Editing a nanobody against a bacterial HAD family phosphatase

The target was a bacterial HAD family phosphatase, or possibly one domain of it: MSKSISTIIFDVGGVLIQLDGVYALSQLLDGVQTSDEIQRLWVSSPSVVAHETGKISAEEFSIGVVRDLKLKIPPKKFIADFVNWASRPFPGVLDLLDALPQELTIAALSNTSAAHWERIRSIGLAEKFDQVYLSHEIGHLKPNVEPFEIALLGLGTPAEEVIFLDDNADNIKTALSMGFKAHRVEGATNAREVLSEYGFV

The starting binder was a nanobody of 113 residues: DVQLVESGGGLVQPGGSLRLSCAASESIPSNKFLAWYRQGPGEQRELVAVIKSPENKNYADSVKGRFTISRDNAKNMVYLLMSNLRPEDTAVYYCNRNIAFPWGQGTQVTVSS

Predicted structure:
Amino acid sequence: MSKSISTIIFDVGGVLIQLDGVYALSQLLDGVQTSDEIQRLWVSSPSVVAHETGKISAEEFSIGVVRDLKLKIPPKKFIADFVNWASRPFPGVLDLLDALPQELTIAALSNTSAAHWERIRSIGLAEKFDQVYLSHEIGHLKPNVEPFEIALLGLGTPAEEVIFLDDNADNIKTALSMGFKAHRVEGATNAREVLSEYGFV
Amino acid sequence: DVQLVESGGGLVQPGGSLRLSCAASESIPSNKFLAWYRQGPGEQRELVAVIKSPENKNYADSVKGRFTISRDNAKNMVYLLMSNLRPEDTAVYYCNRNIAFPWGQGTQVTVSS
Repeated sequence: MSKSISTIIFDVGGVLIQLDGVYALSQLLDGVQTSDEIQRLWVSSPSVVAHETGKISAEEFSIGVVRDLKLKIPPKKFIADFVNWASRPFPGVLDLLDALPQELTIAALSNTSAAHWERIRSIGLAEKFDQVYLSHEIGHLKPNVEPFEIALLGLGTPAEEVIFLDDNADNIKTALSMGFKAHRVEGATNAREVLSEYGFV
Repeated sequence: DVQLVESGGGLVQPGGSLRLSCAASESIPSNKFLAWYRQGPGEQRELVAVIKSPENKNYADSVKGRFTISRDNAKNMVYLLMSNLRPEDTAVYYCNRNIAFPWGQGTQVTVSS
């Protein structure tokens, strides 16, 4: 292992777990929106932010987001569908995590909710991490600096010894500004390609 | 499944000391993190101290120089020695390996003003 890398931090959604939320929202919204527009609309909802930082219940969230985004479904239908948005790992993700050198610390840093995280636990992904940092537990969202600062504190490592993999360009921008070895990746195949260039797989 | 049980909390005067204990139901590998967190009234839970080895410890800025984390792998124990306690240290204290695991009951620390 290189002296310059001690830790890999993974985003979960869009890197390790396939997310159906952009597609699902596109079916509920009027007009044509790009993926970027849908993602920006999602985070514009105060109810989404409050839920993903652990401040409101799933019931409050469903009522709020249907109102905030003017969605064409009842809140109870929305929340029932929402639970299934984080349903499947990308092919090969568990094998990728198992292939990493044991001396590396492997962590997750995710904007998520308790419901989605329980799904991730059920498929055995959570047990692959030495540490996880979840927005609904820590009360802060990427791309703000606080989630990254909390992770560095908990891991006991300087940012320059950390590879950070995320599919969101704003998250990568923040991580780079803080000294992380940050790489934008989508899915487990792209993550494997990057980690292979470091010699870890 | 490893269970972690916190103890050692209580009521203490400002400037006082307490030692918190965390008993694990089975051994935790020496290369895994163990940590103390705390949650004050109406607050989110926050990391207080983390330990991997005697040489790899870290502390929140608010407790540096006052709190010391340690582990005894032979006894399956993690400790938090708290010195020079202040009213703002009042909280329920929890130990955990990783926030992905279920939280225990915690142990209450109250520093009376």

The site centred on the target's Gln131–Leu134 strand and the acidic Asp130 just before it. Around these lay Thr105 in another strand and helical segments carrying Trp117, Arg121, Glu137 and Leu153–Leu155. The nanobody's CDR3 ran along the central strand, CDR1 reached Asp130 and Thr105, and CDR2 and the framework leaned on target Leu153 and Gly154. Numbering is sequential along each chain and follows no antibody scheme.

Every structure here, and every gain or loss in binding, was a computational estimate rather than a measurement. Each variant was made from, and compared with, the best design so far, called the reference.

1. The pair p.Lys52Tyr/p.Ile99Gly was predicted to impair binding severely. In the starting design, Lys52 of CDR2 only grazed target Thr105, whereas Ile99 of CDR3 lay against target Val132, Tyr133, Leu134 and Glu137. The variant could not be placed reliably on the target. Glycine removes a hydrophobic side chain and loosens the backbone, which offered one explanation, but the bulky new tyrosine could also have been responsible. Both edits were dropped.

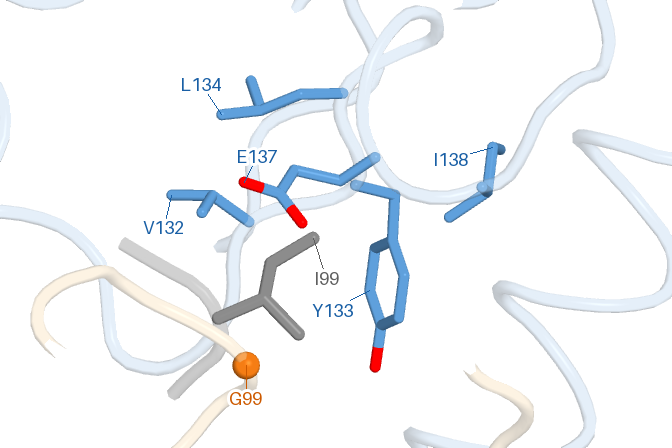
The p.Ile99Gly edit laid onto the earlier design's pose, with the old side chain in gray, the new residue in orange and target Val132, Tyr133, Leu134 and Glu137 in blue. The close-ups each come from a single predicted structure, whose polar contacts are dashed; a bond that most other predictions lack is treated as absent in the text.

2. The CDR3 edits p.Asn98Leu/p.Phe101Asn were expected to reduce affinity. Asn98 had hydrogen-bonded to the target backbone at Asp130 and Val132 and rested on Gln131, while Phe101 had no stable partner. Leucine cannot make side-chain hydrogen bonds, and asparagine gives up the aromatic ring, but with no dependable model of this complex neither loss could be singled out. The starting design remained the reference.

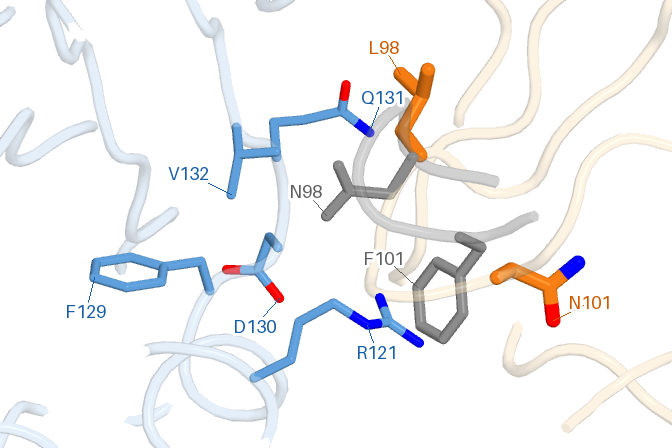
The p.Asn98Leu/p.Phe101Asn edits laid onto the earlier design's pose, near target Arg121 and Phe129 to Val132.

3. A single edit in CDR1, p.Pro29Ala, was predicted to improve binding greatly. Neither proline nor alanine made steady contact with the target. Nearby, however, binder Lys32 gained hydrogen bonds to the target backbone at Gln102 and Leu104, and now packed against Asp130, its salt-bridge partner. Binder Asn58 and Ile99 gave up packing on target Leu153 and Tyr133, respectively. Removing the proline ring probably freed the loop to seat its lysine better. This variant became the reference.

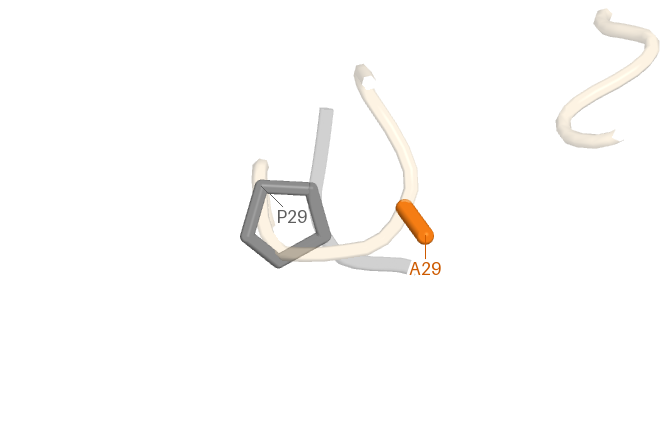
The p.Pro29Ala edit, with no target residue close enough to be drawn.

4. Tried alone, p.Lys52Tyr was computed to be strongly unfavorable. The lysine had only brushed target Leu155, whereas the tyrosine packed against it and hydrogen-bonded to the backbone of Gly154, Leu155 and Gly156. These contacts looked like gains and did not explain the result. The edit was discarded, and its cost here meant that the first variant's outcome could not be pinned on Gly99.

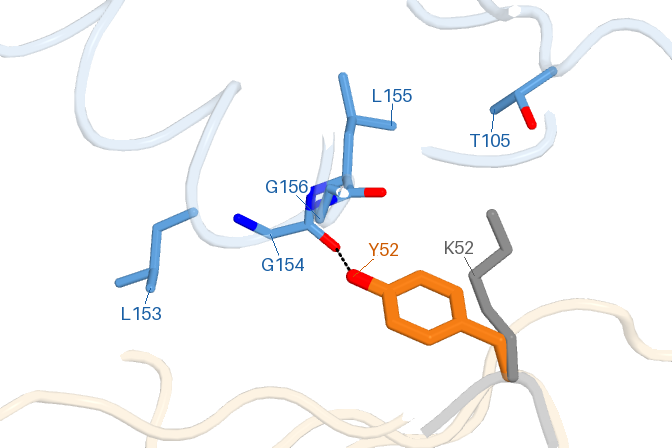
The p.Lys52Tyr edit beside target Thr105 and Leu153 to Gly156.

5. With p.Phe33Pro/p.Lys57Arg, affinity was expected to fall sharply. Phe33 of CDR1 had spread its ring across target Thr105, Asp130, Gln131 and Leu155, while Lys57 of CDR2 had no lasting contact. No trustworthy binding arrangement emerged. Proline cannot cover the same surface and constrains the backbone next to Lys32, making it a likelier culprit than the conservative change to arginine. Neither edit was kept.

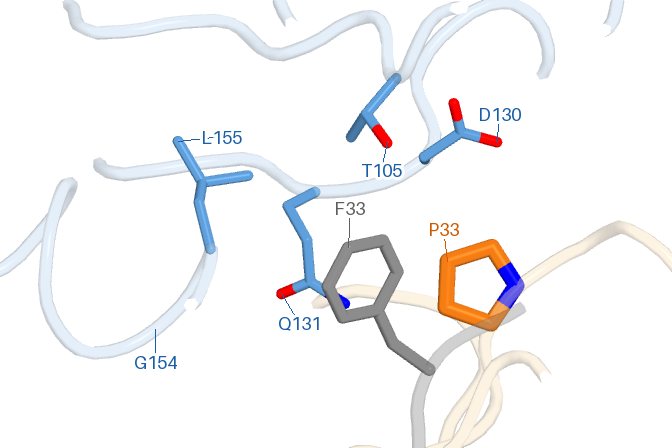
The p.Phe33Pro edit facing target Thr105, Asp130, Gln131 and Leu155.

6. The combination p.Phe33His/p.Asn58Tyr was predicted to impair binding heavily. Histidine put a smaller, more polar ring in place of the phenylalanine over target Thr105 and Gln131, and tyrosine replaced the CDR2 asparagine that hydrogen-bonded to the backbone of target Leu153. The variant's position on the target was uncertain, and it was set aside. Both replacements of Phe33 were consistent with a need for a large nonpolar ring, though each came with a second edit.

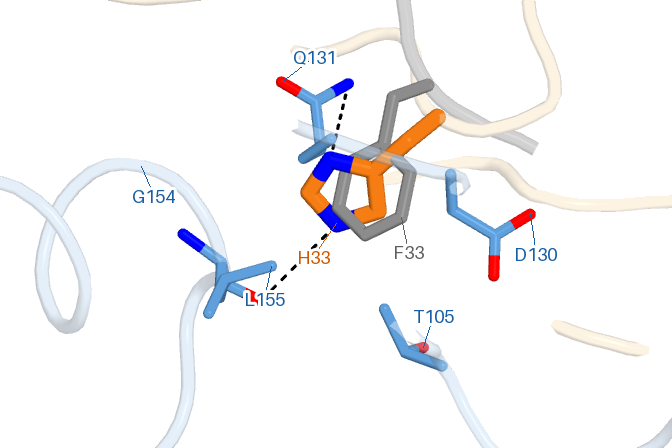
The p.Phe33His edit, with target Thr105, Asp130, Gln131 and Leu155.

7. In CDR3, p.Asn98Ile/p.Ile99Leu was expected to enhance affinity. Asn98 had been hydrogen-bonding to the target backbone at Phe129, Asp130 and Val132. Ile98 instead packed on Gln131 and Tyr133 and made a main-chain hydrogen bond with Val132. Residue 99 left target Val132, Leu134 and Glu137 to lie against Asp130. The binder also lost the packing of Phe33 on target Leu155, the salt bridge from Arg45 to target Glu137 and the backbone bond from Arg97 to target Gln131. The loop appeared to have resettled along the strand, perhaps helped by isoleucine's preference for an extended backbone. The edits could not be credited separately, and both were carried forward.

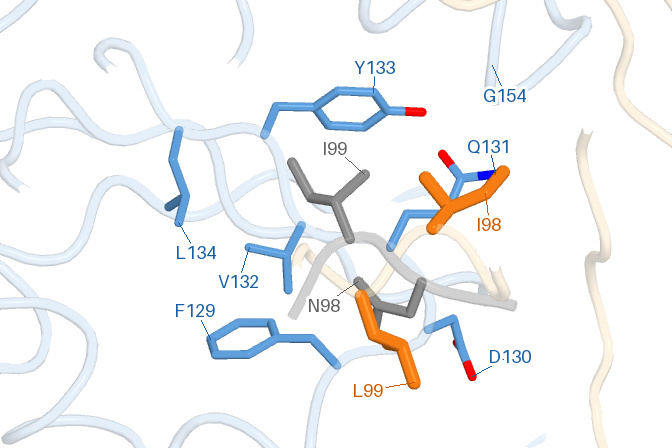
The p.Asn98Ile/p.Ile99Leu edits along target Phe129 to Leu134.

8. The variant p.Ile98Met/p.Phe101Lys was computed to be highly unfavorable. Met98 kept the packing on target Gln131 and Tyr133 and the main-chain bond to Val132, and Lys101, like the phenylalanine, only skimmed target Arg121 and Glu137. The contacts therefore gave no explanation. Methionine's flexibility may have been costly, as may a positive charge near the target arginine. The reference was unchanged.

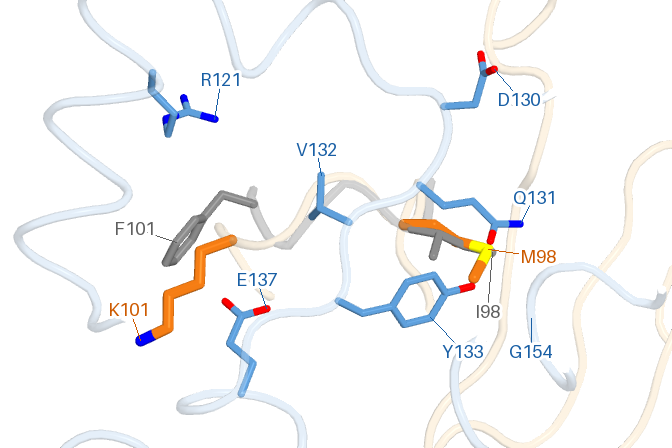
The p.Ile98Met/p.Phe101Lys edits among target Arg121, Gln131, Val132, Tyr133 and Glu137.

9. Together, p.Leu34Met/p.Phe101Tyr were predicted to improve binding. Position 34 in CDR1 had no steady target contact as either residue. Tyr101 packed against target Arg121, which the phenylalanine had scarcely reached, and binder framework Trp103 gained packing on target Glu137. Tyrosine suits an arginine neighbour, offering an aromatic face and a hydroxyl that tolerates polar surroundings. It was the more visible contributor, although Met34 could have acted from within the nanobody. The pair entered the reference.

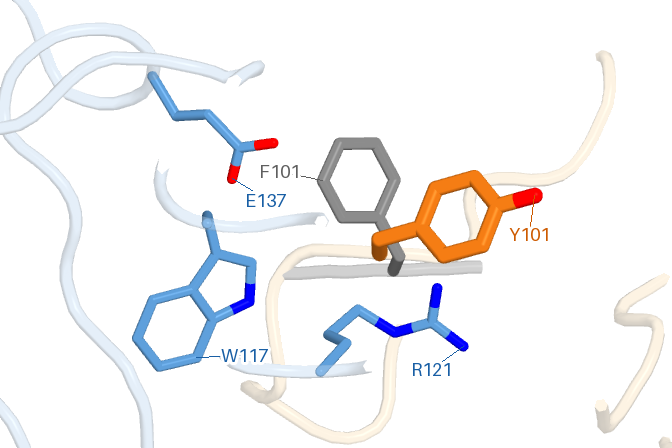
The p.Phe101Tyr edit near target Trp117, Arg121 and Glu137.

10. A large drop in affinity was expected for p.Lys32Asn/p.Ile98Lys. Asn32 retained none of the lysine's contacts with target Gln102, Leu104 and Asp130. Lys98 hydrogen-bonded to the backbone of target Phe129 and packed on Gln131 and Val132, but lacked the isoleucine's main-chain bond and its contact with Tyr133. Binder Gln44, Ala100 and Tyr101 also lost packing. Some earlier contacts returned, including binder Phe33 on target Leu155, but evidently did not compensate for disturbing both loops. The variant was not retained.

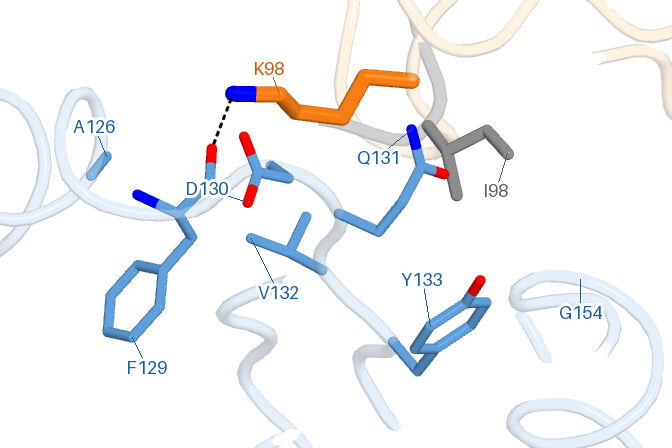
The p.Ile98Lys edit beside target Phe129 to Tyr133.

11. The edits p.Lys52Arg/p.Leu99Glu were predicted to impair binding substantially. Lys52 had been only in glancing contact with target Thr105, and Leu99 had lain against target Asp130. Glutamate would bring a negative charge close to that aspartate, so repulsion was a reasonable suspicion. The complex could not be modelled with confidence, however, and the arginine's share remained unknown. Both edits were left behind.

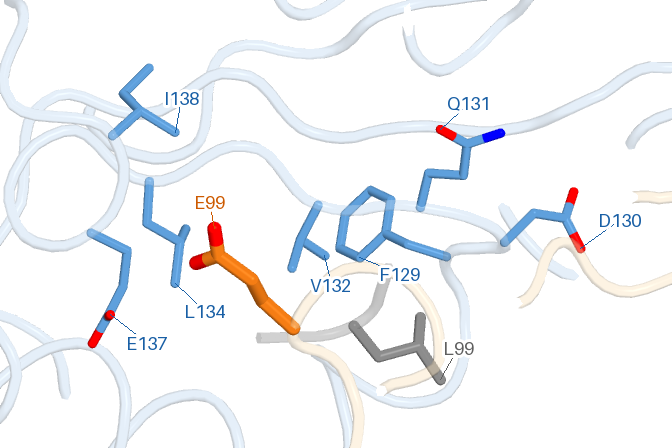
The p.Leu99Glu edit, with target Asp130, Val132, Leu134 and Glu137.

12. The pairing p.Lys32Asn/p.Ile98His was computed to be very unfavorable. It removed the charge that met target Asp130 and put a polar ring where isoleucine had fitted against target Gln131 and Tyr133. No reliable complex was obtained, and the reference stood. Asn32 had now accompanied two different residues at position 98 with similar results, which cast suspicion on it without clearing either partner.

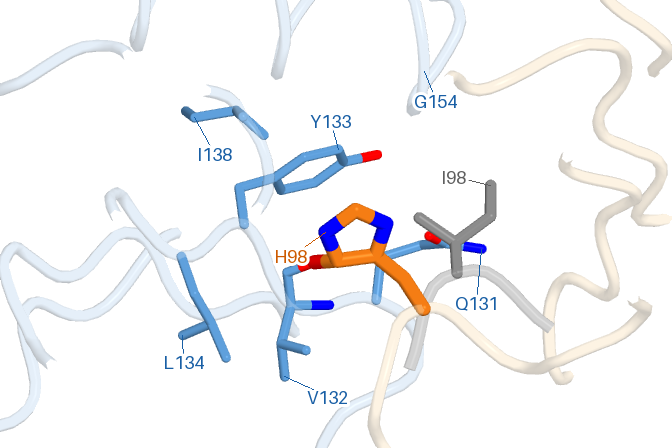
The p.Ile98His edit next to target Gln131 to Leu134.

13. For p.Ile98Val/p.Ala100Tyr, affinity was expected to be much reduced. Val98 preserved the isoleucine's contacts with the strand. Ala100 had sat against target Leu134, but the much larger tyrosine lay on Ala126 and Glu127 instead. Binder Tyr101 lost its packing on target Arg121, as did Trp103 on Glu137, while binder Arg45, Arg97 and Leu99 gained contacts. The ring may have been too large for the alanine's place, though the valine could also have shifted the loop. Neither edit was adopted.

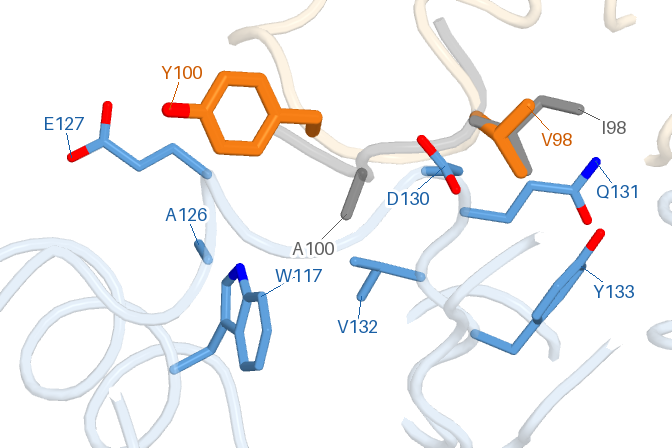
The p.Ile98Val/p.Ala100Tyr edits near target Ala126, Glu127 and Gln131 to Tyr133.

14. The variant p.Tyr59Lys/p.Arg97Tyr was predicted to impair binding profoundly. Tyr59 of CDR2 had made only marginal contact with target Leu153, as had Arg97 of CDR3 with target Asp130, yet the variant had no well-defined placement. Such slight contacts did not account for the outcome. These residues may have supported the nanobody's own loops, or the arginine's charge may have helped near the aspartate. Both original residues stayed.

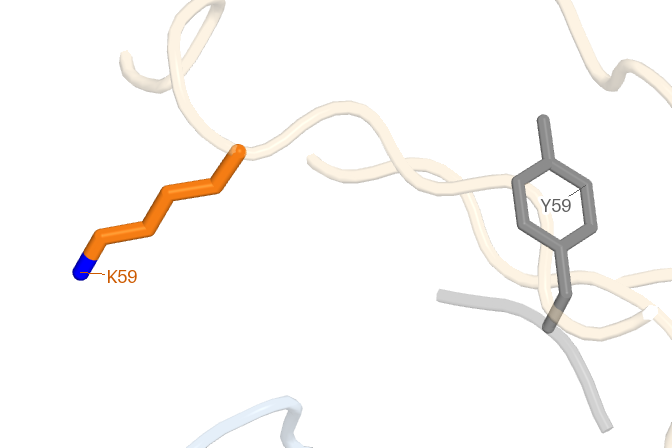
The p.Tyr59Lys edit laid onto the earlier design's pose, with no target residue near enough to be drawn.

15. The combination p.Val50Pro/p.Tyr101His was computed to be markedly unfavorable. Pro50 in CDR2 still packed on target Gly154, but His101 hardly met Arg121. Binder Ile98 lost its main-chain bond to target Val132, and binder Phe33 and Gln44 lost packing on target Asp130 and Gly139, respectively. The smaller ring probably covered the arginine less well, and proline, which lacks a backbone amide hydrogen, may have distorted the nanobody more widely. The variant was dropped.

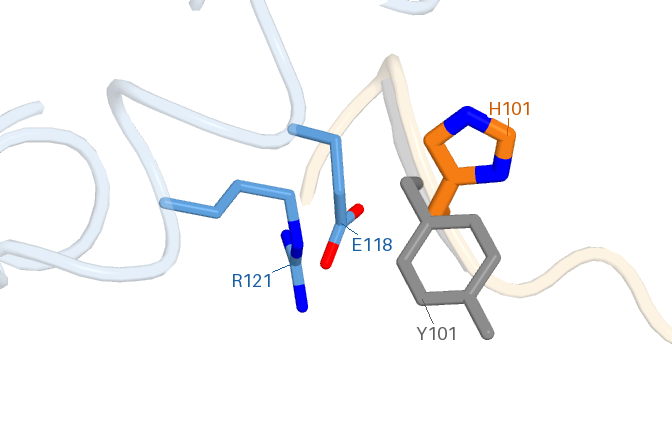
The p.Tyr101His edit beside target Glu118 and Arg121.

16. On its own, p.Lys32Met was expected to reduce affinity greatly. Methionine approximates lysine's length and flexibility but lacks the ammonium group needed for the salt bridge to target Asp130 and the hydrogen bonds to the Gln102 and Leu104 backbone. The variant could not be positioned with any certainty and was discarded. Because this edit stood alone, it gave the clearest indication that the charged tip mattered, in agreement with both Asn32 variants.

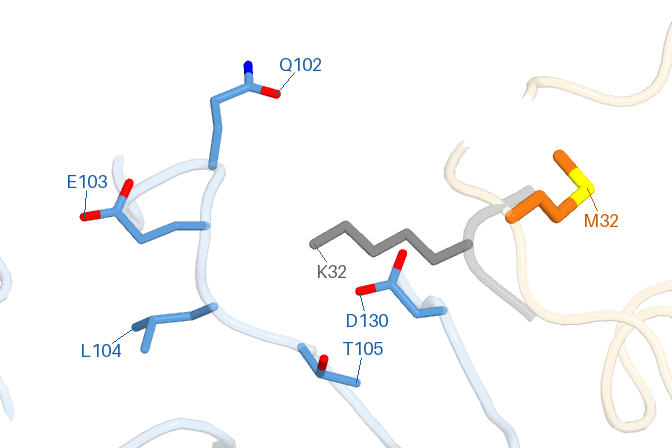
The p.Lys32Met edit facing target Gln102 to Thr105 and Asp130.

17. The conservative pair p.Ile98Val/p.Leu99Ile was predicted to impair binding severely. Val98 again kept the strand contacts, but Ile99 gave up the leucine's packing on target Asp130 and only brushed Phe129 and Val132. As in the earlier Val98 variant, binder Tyr101 and Trp103 lost their packing on target Arg121 and Glu137. The shared valine was thus a suspect, although it was never tested alone and the altered branching at position 99 may have mattered too. The reference was retained.

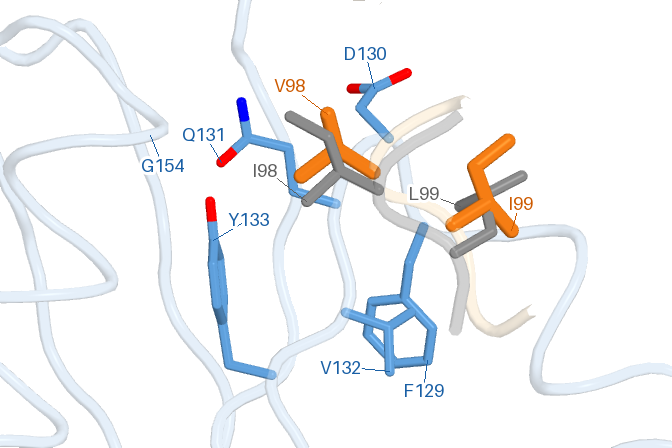
The p.Ile98Val/p.Leu99Ile edits along target Phe129 to Tyr133.

The best design was the ninth variant, carrying p.Pro29Ala/p.Leu34Met/p.Asn98Ile/p.Ile99Leu/p.Phe101Tyr. Its interface was modelled with confidence, and it was predicted to bind far better than the starting nanobody. Its sequence was: DVQLVESGGGLVQPGGSLRLSCAASESIASNKFMAWYRQGPGEQRELVAVIKSPENKNYADSVKGRFTISRDNAKNMVYLLMSNLRPEDTAVYYCNRILAYPWGQGTQVTVSS

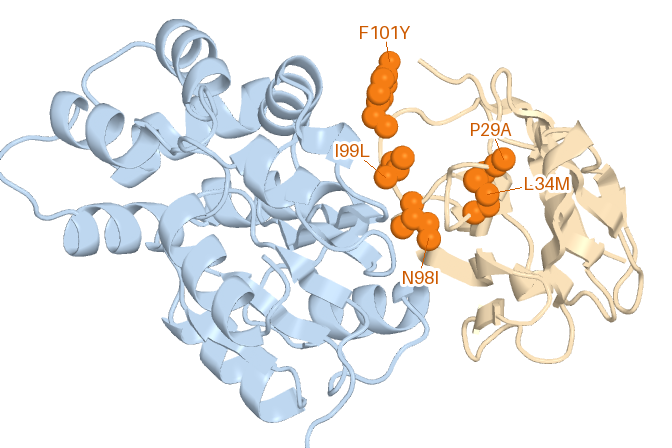
The whole final complex, with the target in pale blue, the binder in pale orange and the side chains that differ from the start as orange spheres.

In CDR1, the predictions favored a lysine at position 32, meeting target Asp130 and the Gln102 and Leu104 backbone, with alanine rather than proline at 29. These two preferences were each tested by a single edit. Beside the lysine, they favored phenylalanine at 33 over target Thr105, Asp130 and Gln131, and they accommodated methionine at 34.

In CDR3, where the evidence came from paired edits, they favored isoleucine at 98 against target Gln131 and Tyr133, with its main chain bonded to Val132. They also favored an uncharged leucine at 99 on target Asp130, a small residue at 100 against Leu134, and tyrosine at 101 on Arg121. Around this core, binder Asp1 formed a salt bridge with target Arg121, Trp103 packed on and hydrogen-bonded to Glu137, and Gln44 met Thr53 and Gly139. Binder Leu47, Val50 and Asn58 held the target's Leu153–Gly154 segment.

The predictions argued against removing the charge at binder position 32 or placing tyrosine at 52, and less directly against proline at 33 or 50, an acid at 99 and bulk at 100. Even close substitutes for Ile98 appeared only in variants with weaker predicted binding, so neither similar chemistry nor additional contacts guaranteed a favorable prediction at this site.